Minibinder designs against rubredoxin from Pseudomonadota

Target sequence: MKIWASDPSPDLVAVFRDIAATRMADLPICNARLQVEAVGFQRTAAGHWAGVMITPWAINLLCLPGQLDGWPALAACSKHDWRFPSGDYEFTVADEASLGNYHLCSLFSPVLEFDSHEQARLTALAAAHALFAEPLSAPASAPAPTRRAFLGLSG

Starting binder: MNLTKKEFLEKIEEVIEEFDKLYEEYDEGDPKFKKIYKYLNTKWQVLVIQFLLSGGNDDDDDYNQ

The predicted pose of the binder on its target:
């Protein structure tokens, strides 16, 4: 199993750029305005890595193993909960040949409503910061997607 | 599960239609909105994972060699 002793962002970007250019190339669900970018990856309290991955088809939280201890060996499409300062999140297990086992939690799927990569980057940066922040006492809803591209409505 | 590109796109289009219905039928502050949104997000994510595991091919007979 592949373990990242340091920030996995360069490897993540390389692998997902290849996926975007091959298996996901030119699919109608992809937003051509968005590029592959890894945002805000840092060590978790459990000794793993978490951050936000922007792709043309989704913006996801990713969690990758920083060590063997505390990383469950689960089959793809299984679920696993991770606790962060902001709360508990249900992740879906994935496998990729060049990354090994990793977990992801969808923040935005689809992402067709994003007008630019910079908009997606600002959203991803805010999500990465929020993930590791203590929640405020006011109730924090999950970020509601702007769904203009889905329904032509504004929230 | 082996998911061809055609099958993947058909299933993902169904999920997009369910997202459209969600936004038509519920306000974003409704607790049912959050529950249904999370379900659809997970369904989208699982479909992408399954498609990528299948190699991303349309009707690829090469994999069956």

All structures and binding effects here are computed rather than measured, and they could be mistaken.

1. It seems that F19Y, placed in the starting binder, is inconsequential for predicted binding. On helix 1, F19 rests against target S109, P110 and F150. Tyrosine gives up that packing for a hydrogen bond to the S109 backbone, apparently an even trade. The starting design remains the baseline.

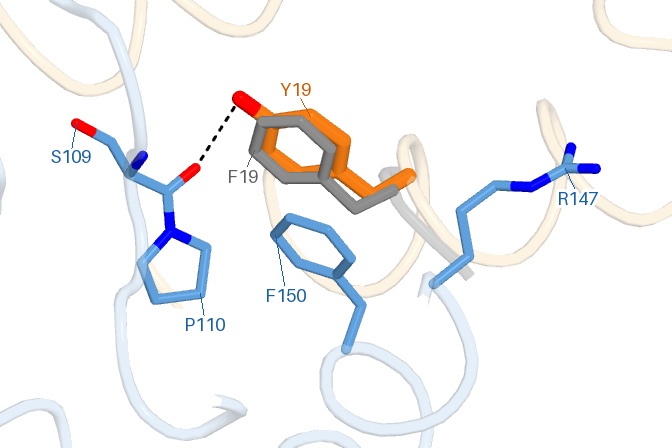
F19Y beside target S109, P110, R147 and F150, with the old side chain in gray, the new one in orange and target residues in blue. Throughout, dashed lines are the polar contacts of just the one model drawn; the text follows the consensus of the predictions, so the two can differ.

2. Against the target, the F8R mutant is predicted to perform far worse than the baseline. The helix 1 phenylalanine lies against target L27 and I29, and with arginine no reliable binding arrangement emerges. A charged side chain probably suits this greasy patch poorly, and F8 stays.

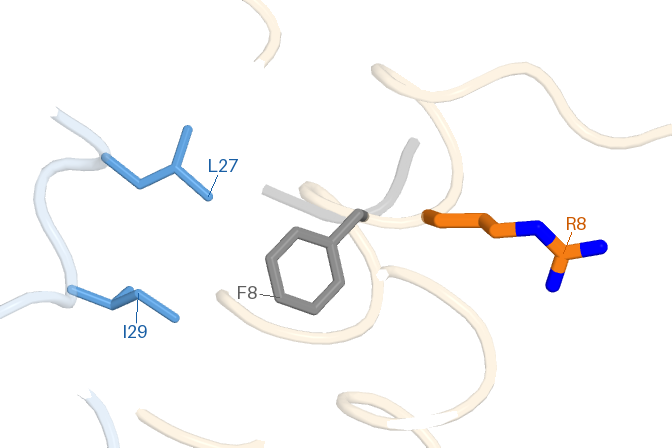
F8R laid onto the baseline's pose, with target L27 and I29.

3. Predicted affinity after F8P, N41D and L53Y is greatly reduced, and the binder cannot be placed with confidence. Proline removes the ring from target L27 and I29 and may distort helix 1. On helix 2, N41 hydrogen-bonds to target S106 and the S109 backbone, but aspartate cannot donate such bonds. L53 packs against target D95. Any of these changes could contribute, and none is kept.

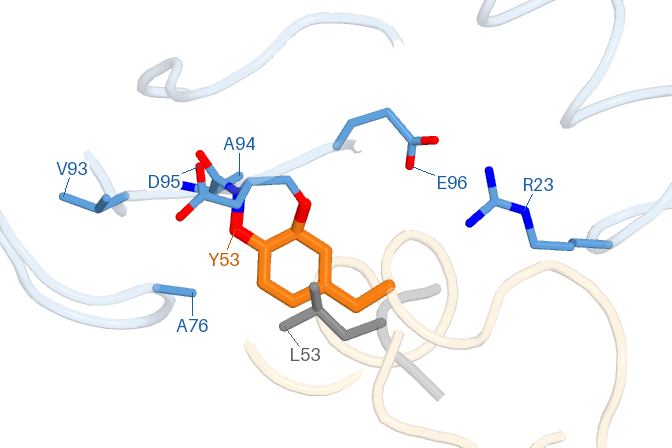
L53Y near target R23, A76 and V93 through E96.

4. With Q45E, the modelled interface is likely far better than the baseline's. On helix 2, Q45 hydrogen-bonds to target T92 and lies against L104, C105 and S106. Glutamate preserves all this, packs against T92 too, and adds hydrogen bonds to the side chain and backbone of S106. A carboxylate plausibly suits these hydroxyl and backbone donors. Binder Y37 and K38 also gain hydrogen bonds to the backbones of target L107 and E90, respectively. This mutant becomes the baseline.

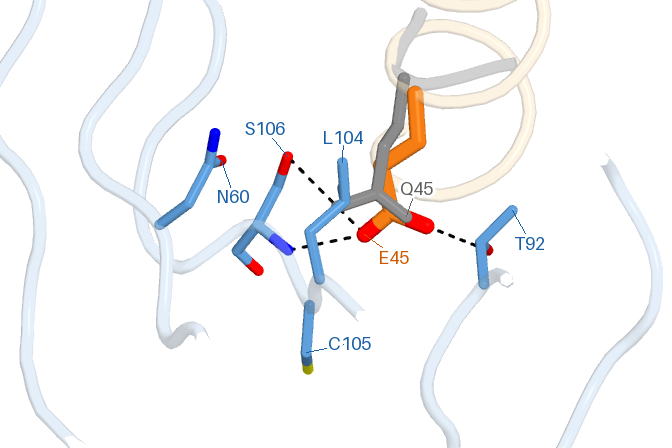
Q45E among target N60, T92, L104, C105 and S106.

5. The mutant with K38L and G56E should, by prediction, bind less tightly than the baseline. Leucine loses the helix 2 lysine's packing and backbone hydrogen bond with target E90. In the loop after that helix, G56 only grazes target R23, whereas glutamate bonds to the target's A97 backbone but sits near the like-charged E96. The binder shifts, and its F51 leaves target L27. The lost bond and the repulsion may both matter, and the changes are dropped.

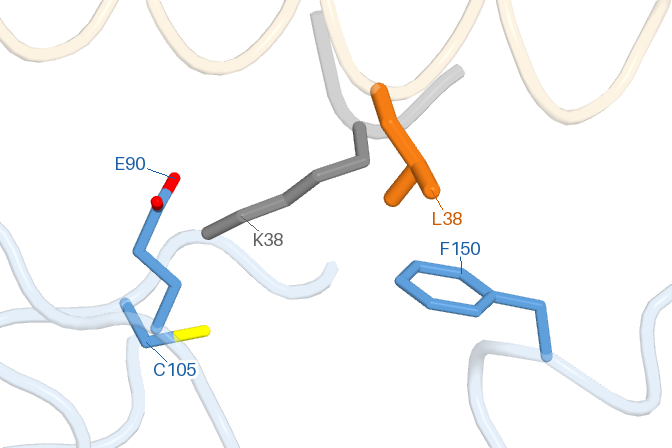
K38L with target E90, C105 and F150.

6. It seems that K38N, W44H and G56W together are strongly unfavorable to predicted binding. The shorter N38 loses target E90. On helix 2, W44 packs against target I29, S109 and P110 and bonds to the W57 backbone; histidine bonds to S109 and still meets P110, but leaves I29 and W57. Binder W56 hardly reaches target R23. Binder E45 gains a salt bridge to target K79 while shedding some packing. The losses appear to dominate, so the baseline stands.

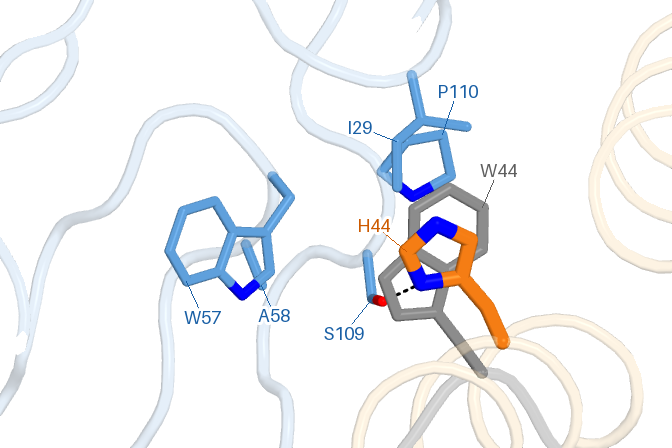
W44H with target I29, W57, A58, S109 and P110.

7. Against the target, the mutant with K34F and L53E is predicted to perform better than the baseline. Both positions are on helix 2. Neither lysine nor phenylalanine at 34 holds a steady contact in this comparison, and either residue at 53 merely brushes target A76 and D95. The contacts do not explain the gain. Both changes enter the baseline.

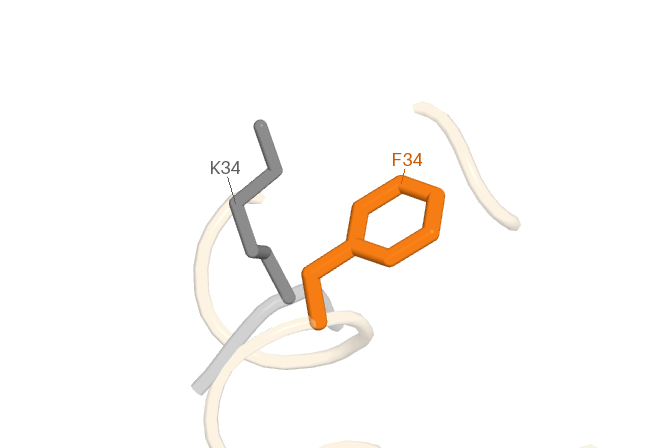
K34F, with no target residue close enough to be drawn.

8. Predicted affinity after W44F and V46A is reduced. F44 still covers target I29, S109 and P110, but lacks the indole NH that bonds to the W57 backbone. Beside it on helix 2, alanine loses valine's contact with target C77. Hydrogen bonds from binder Y37, K38 and E45 to the target's L107 backbone, E90 backbone and S106 side chain also disappear, suggesting a more loosely seated helix. The pair is not carried forward.

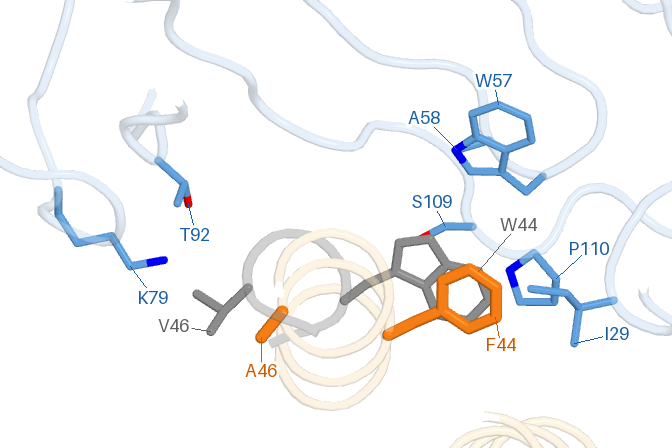
W44F and V46A with target I29, W57, A58, K79, T92, S109 and P110.

9. With F19Q, D20N and W44F, the modelled interface is likely better than the baseline's. Q19 replaces packing on target S109 and P110 with a hydrogen bond to the S109 backbone, while binder I16 moves against P110. Position 20, also on helix 1, has no lasting contact either way. F44 keeps target S109 and P110 but loses I29 and W57, and binder E45 loses its bond to the target's S106 side chain. Since W44F also appears in mutant 8, its effect may depend on the accompanying changes. No single change can be credited, and all three join the baseline.

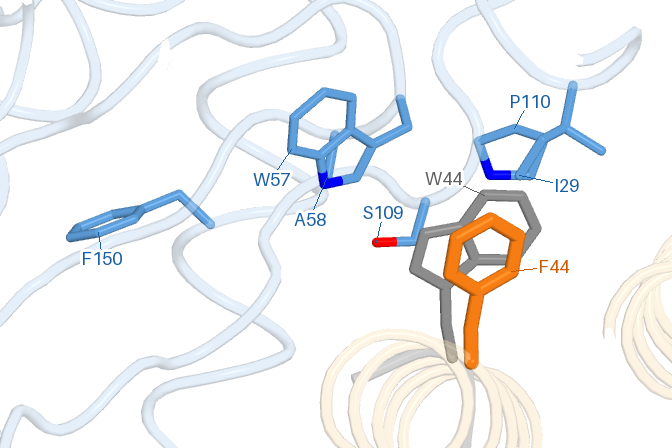
W44F with target I29, W57, A58, S109, P110 and F150.

10. The mutant with F44Q and E45L should, by prediction, bind far less tightly than the baseline. No dependable pose is found. Glutamine removes the ring from target S109 and P110, and leucine cannot reproduce glutamate's hydrogen bonds to target T92 and the S106 backbone. The pair puts a polar group on a packing site and a nonpolar one among donors, a plausible mismatch. Neither is kept.

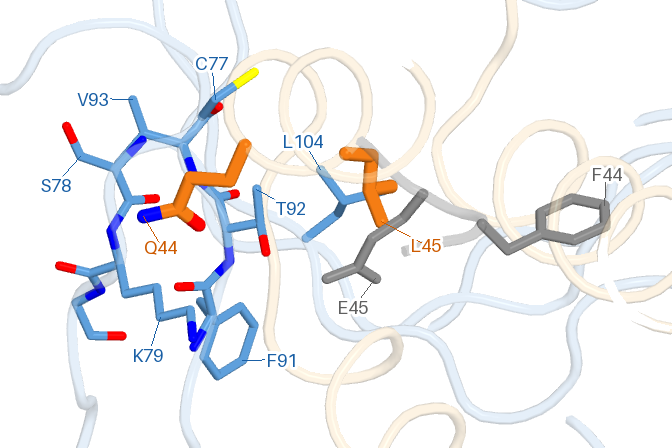
F44Q and E45L laid onto the baseline's pose, with target C77 through H80, F91 through V93, and L104.

11. It seems that L9I, V46Q and F51H together are unfavorable to predicted binding. On helix 1, I9 keeps leucine's contact with target P28 and adds L27. Q46 packs against target C77 and bonds to its backbone. Late in helix 2, H51 bonds to the target's R23 backbone but abandons phenylalanine's packing on M24 and L27. The new polar contacts may not repay that lost hydrophobic cover, and the baseline holds.

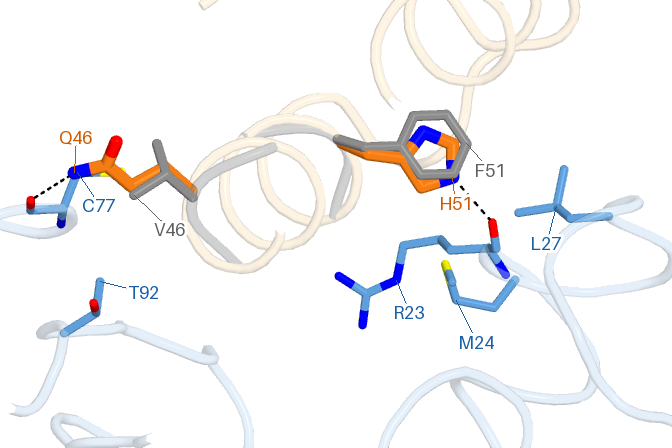
F51H and V46Q with target R23, M24, L27, C77 and T92.

12. Against the target, the mutant with I16L, I49W and E53R is predicted to perform on par with the baseline. L16 meets target P110 as isoleucine does. On helix 2, W49 leaves target L104, keeps A94, spreads over A76, C77 and D95, and hydrogen-bonds to D95. R53 adds a salt bridge to that same aspartate. However, binder I12 loses target I29 and binder E45 loses its bond to target T92, which may cancel the gains. The changes are not adopted.

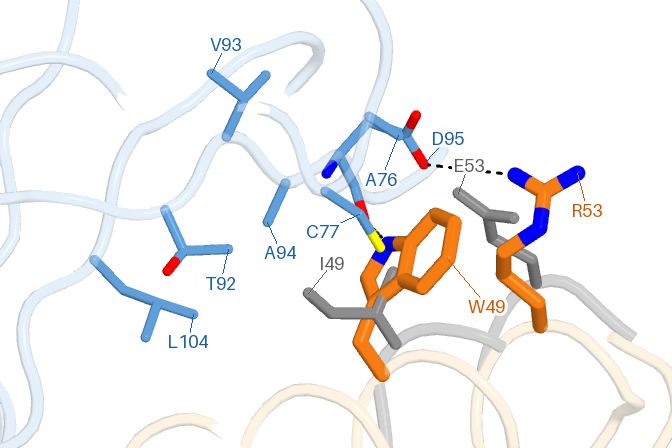
I49W and E53R with target A76, C77, T92 through D95, and L104.

13. Predicted affinity after Q19F, T42D and G56A is greatly reduced. F19 returns to packing on target S109 and P110, without glutamine's hydrogen bond. On helix 2, D42 brings a negative charge close to target E90, and binder K38 loses its bond to that residue's backbone. A56 scarcely meets target R23. Repulsion at E90 is a reasonable suspect, though it is not tested alone. The baseline is retained.

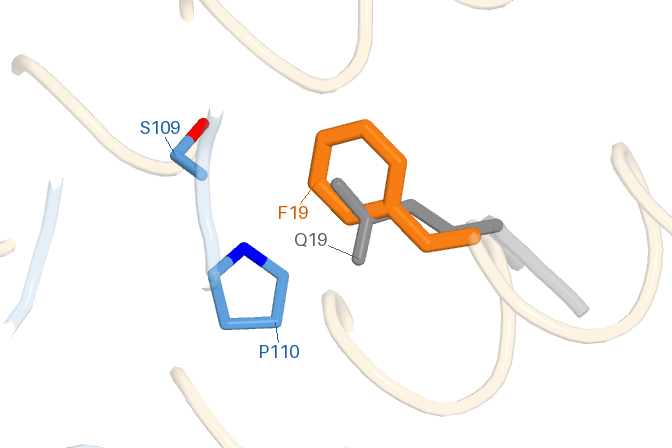
Q19F with target S109 and P110.

14. With L9D, K38V and L52S, the modelled interface is likely far worse than the baseline's. The binder has no convincing placement. Aspartate puts a charge where L9 meets target P28, and valine lacks the reach and amine that K38 brings to target E90. Near the end of helix 2, serine is probably too small and polar to replace L52 against target I19, R23 and M24. All three are discarded.

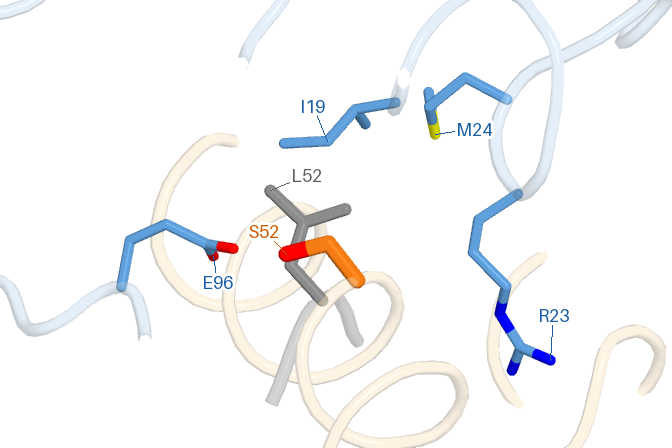
L52S with target I19, R23, M24 and E96.

15. The mutant with L9Y, Q19L and L52M should, by prediction, bind far less tightly than the baseline. Y9 covers target L27 as well as P28, but L19 forfeits the hydrogen bond to the target's S109 backbone. M52 keeps target I19 and the backbone bond to R23, yet no longer packs against R23 or M24, so leucine's branched shape may matter here. Binder K5 and K38 also lose target L27 and E90, respectively. None of the changes is kept.

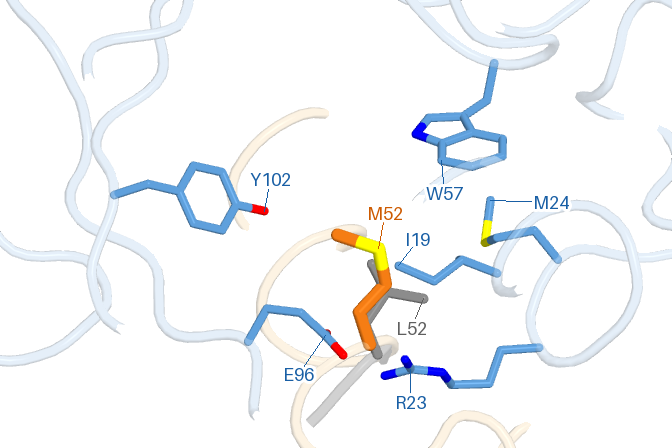
L52M with target I19, R23, M24, W57, E96 and Y102.

16. It seems that E53K is inconsequential for predicted binding. Glutamate only skims target A76 and D95, and lysine skims A76 without forming a salt bridge to D95. Charge appears to matter little at this edge of the interface, and E53 stays.

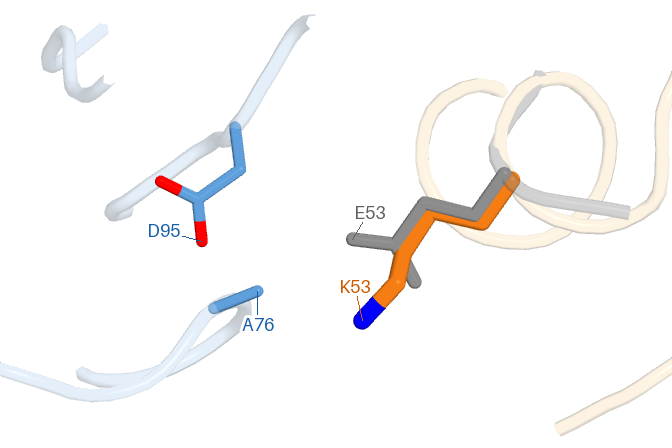
E53K with target A76 and D95.

17. Against the target, the mutant with Q19Y, F44L and G55Y is predicted to perform far worse than the baseline. Y19 keeps the bond to the target's S109 backbone, both Y19 and L44 pack against S109 and P110, and Y55, at the end of helix 2, rests on target R23. These local contacts do not explain the drop. It may instead reflect binder K5, F8 and Y37 losing their contacts with target L27, I29 and the L107 backbone, respectively. The baseline is unchanged.

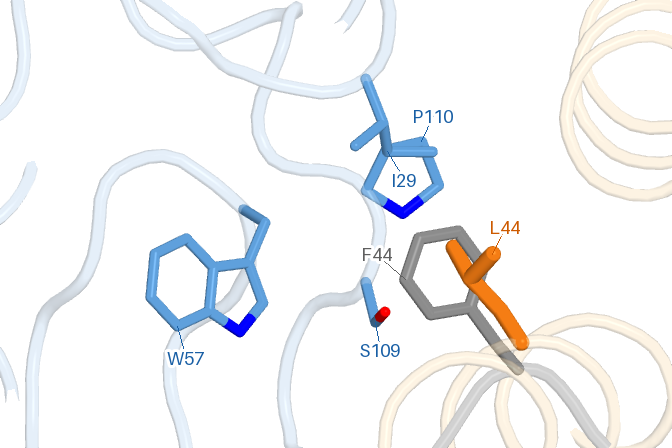
F44L with target I29, W57, S109 and P110.

The best design is mutant 9, which carries F19Q, D20N, K34F, W44F, Q45E and L53E. It is predicted to bind far better than the starting binder, with a confidently modelled interface.

Final binder: MNLTKKEFLEKIEEVIEEQNKLYEEYDEGDPKFFKIYKYLNTKFEVLVIQFLESGGNDDDDDYNQ

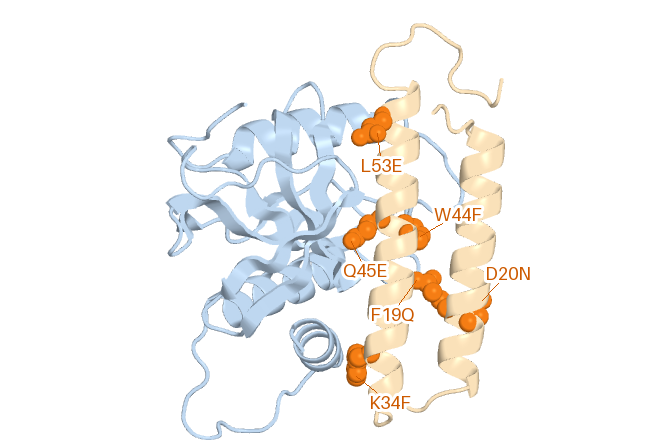
The final complex, with the target in pale blue, the binder in pale orange and side chains that differ from the start as orange spheres.

The predictions favor a binder that combines hydrophobic packing with well-placed hydrogen bonds. The clearest preference is glutamate at binder position 45, facing target T92 and S106. Nearby, binder Y37, K38 and N41 bond to the backbones of target L107, E90 and S106. Every mutant replacing K38 fares worse, although each carries other changes.

Hydrophobic side chains are favored over the target's I19, M24, L27, P28 and I29, supplied by binder F8, L9, I12, F51 and L52, with the strongest evidence for F8. Binder V48 covers target W57, and binder I49 covers target A94 and L104. At target S109 and P110, the predictions favor phenylalanine or tryptophan at binder 44, with the best design adding I16 and a hydrogen-bonding Q19. Binder position 53 tolerates either charge.

The predictions argue against arginine at binder position 8. Less directly, because the changes come in groups, they argue against proline there, polar replacements at binder 9, 44, 51 and 52, leucine at 45, and acidic side chains close to target E90 or E96. New peripheral contacts do not appear to help when established ones are lost along the way.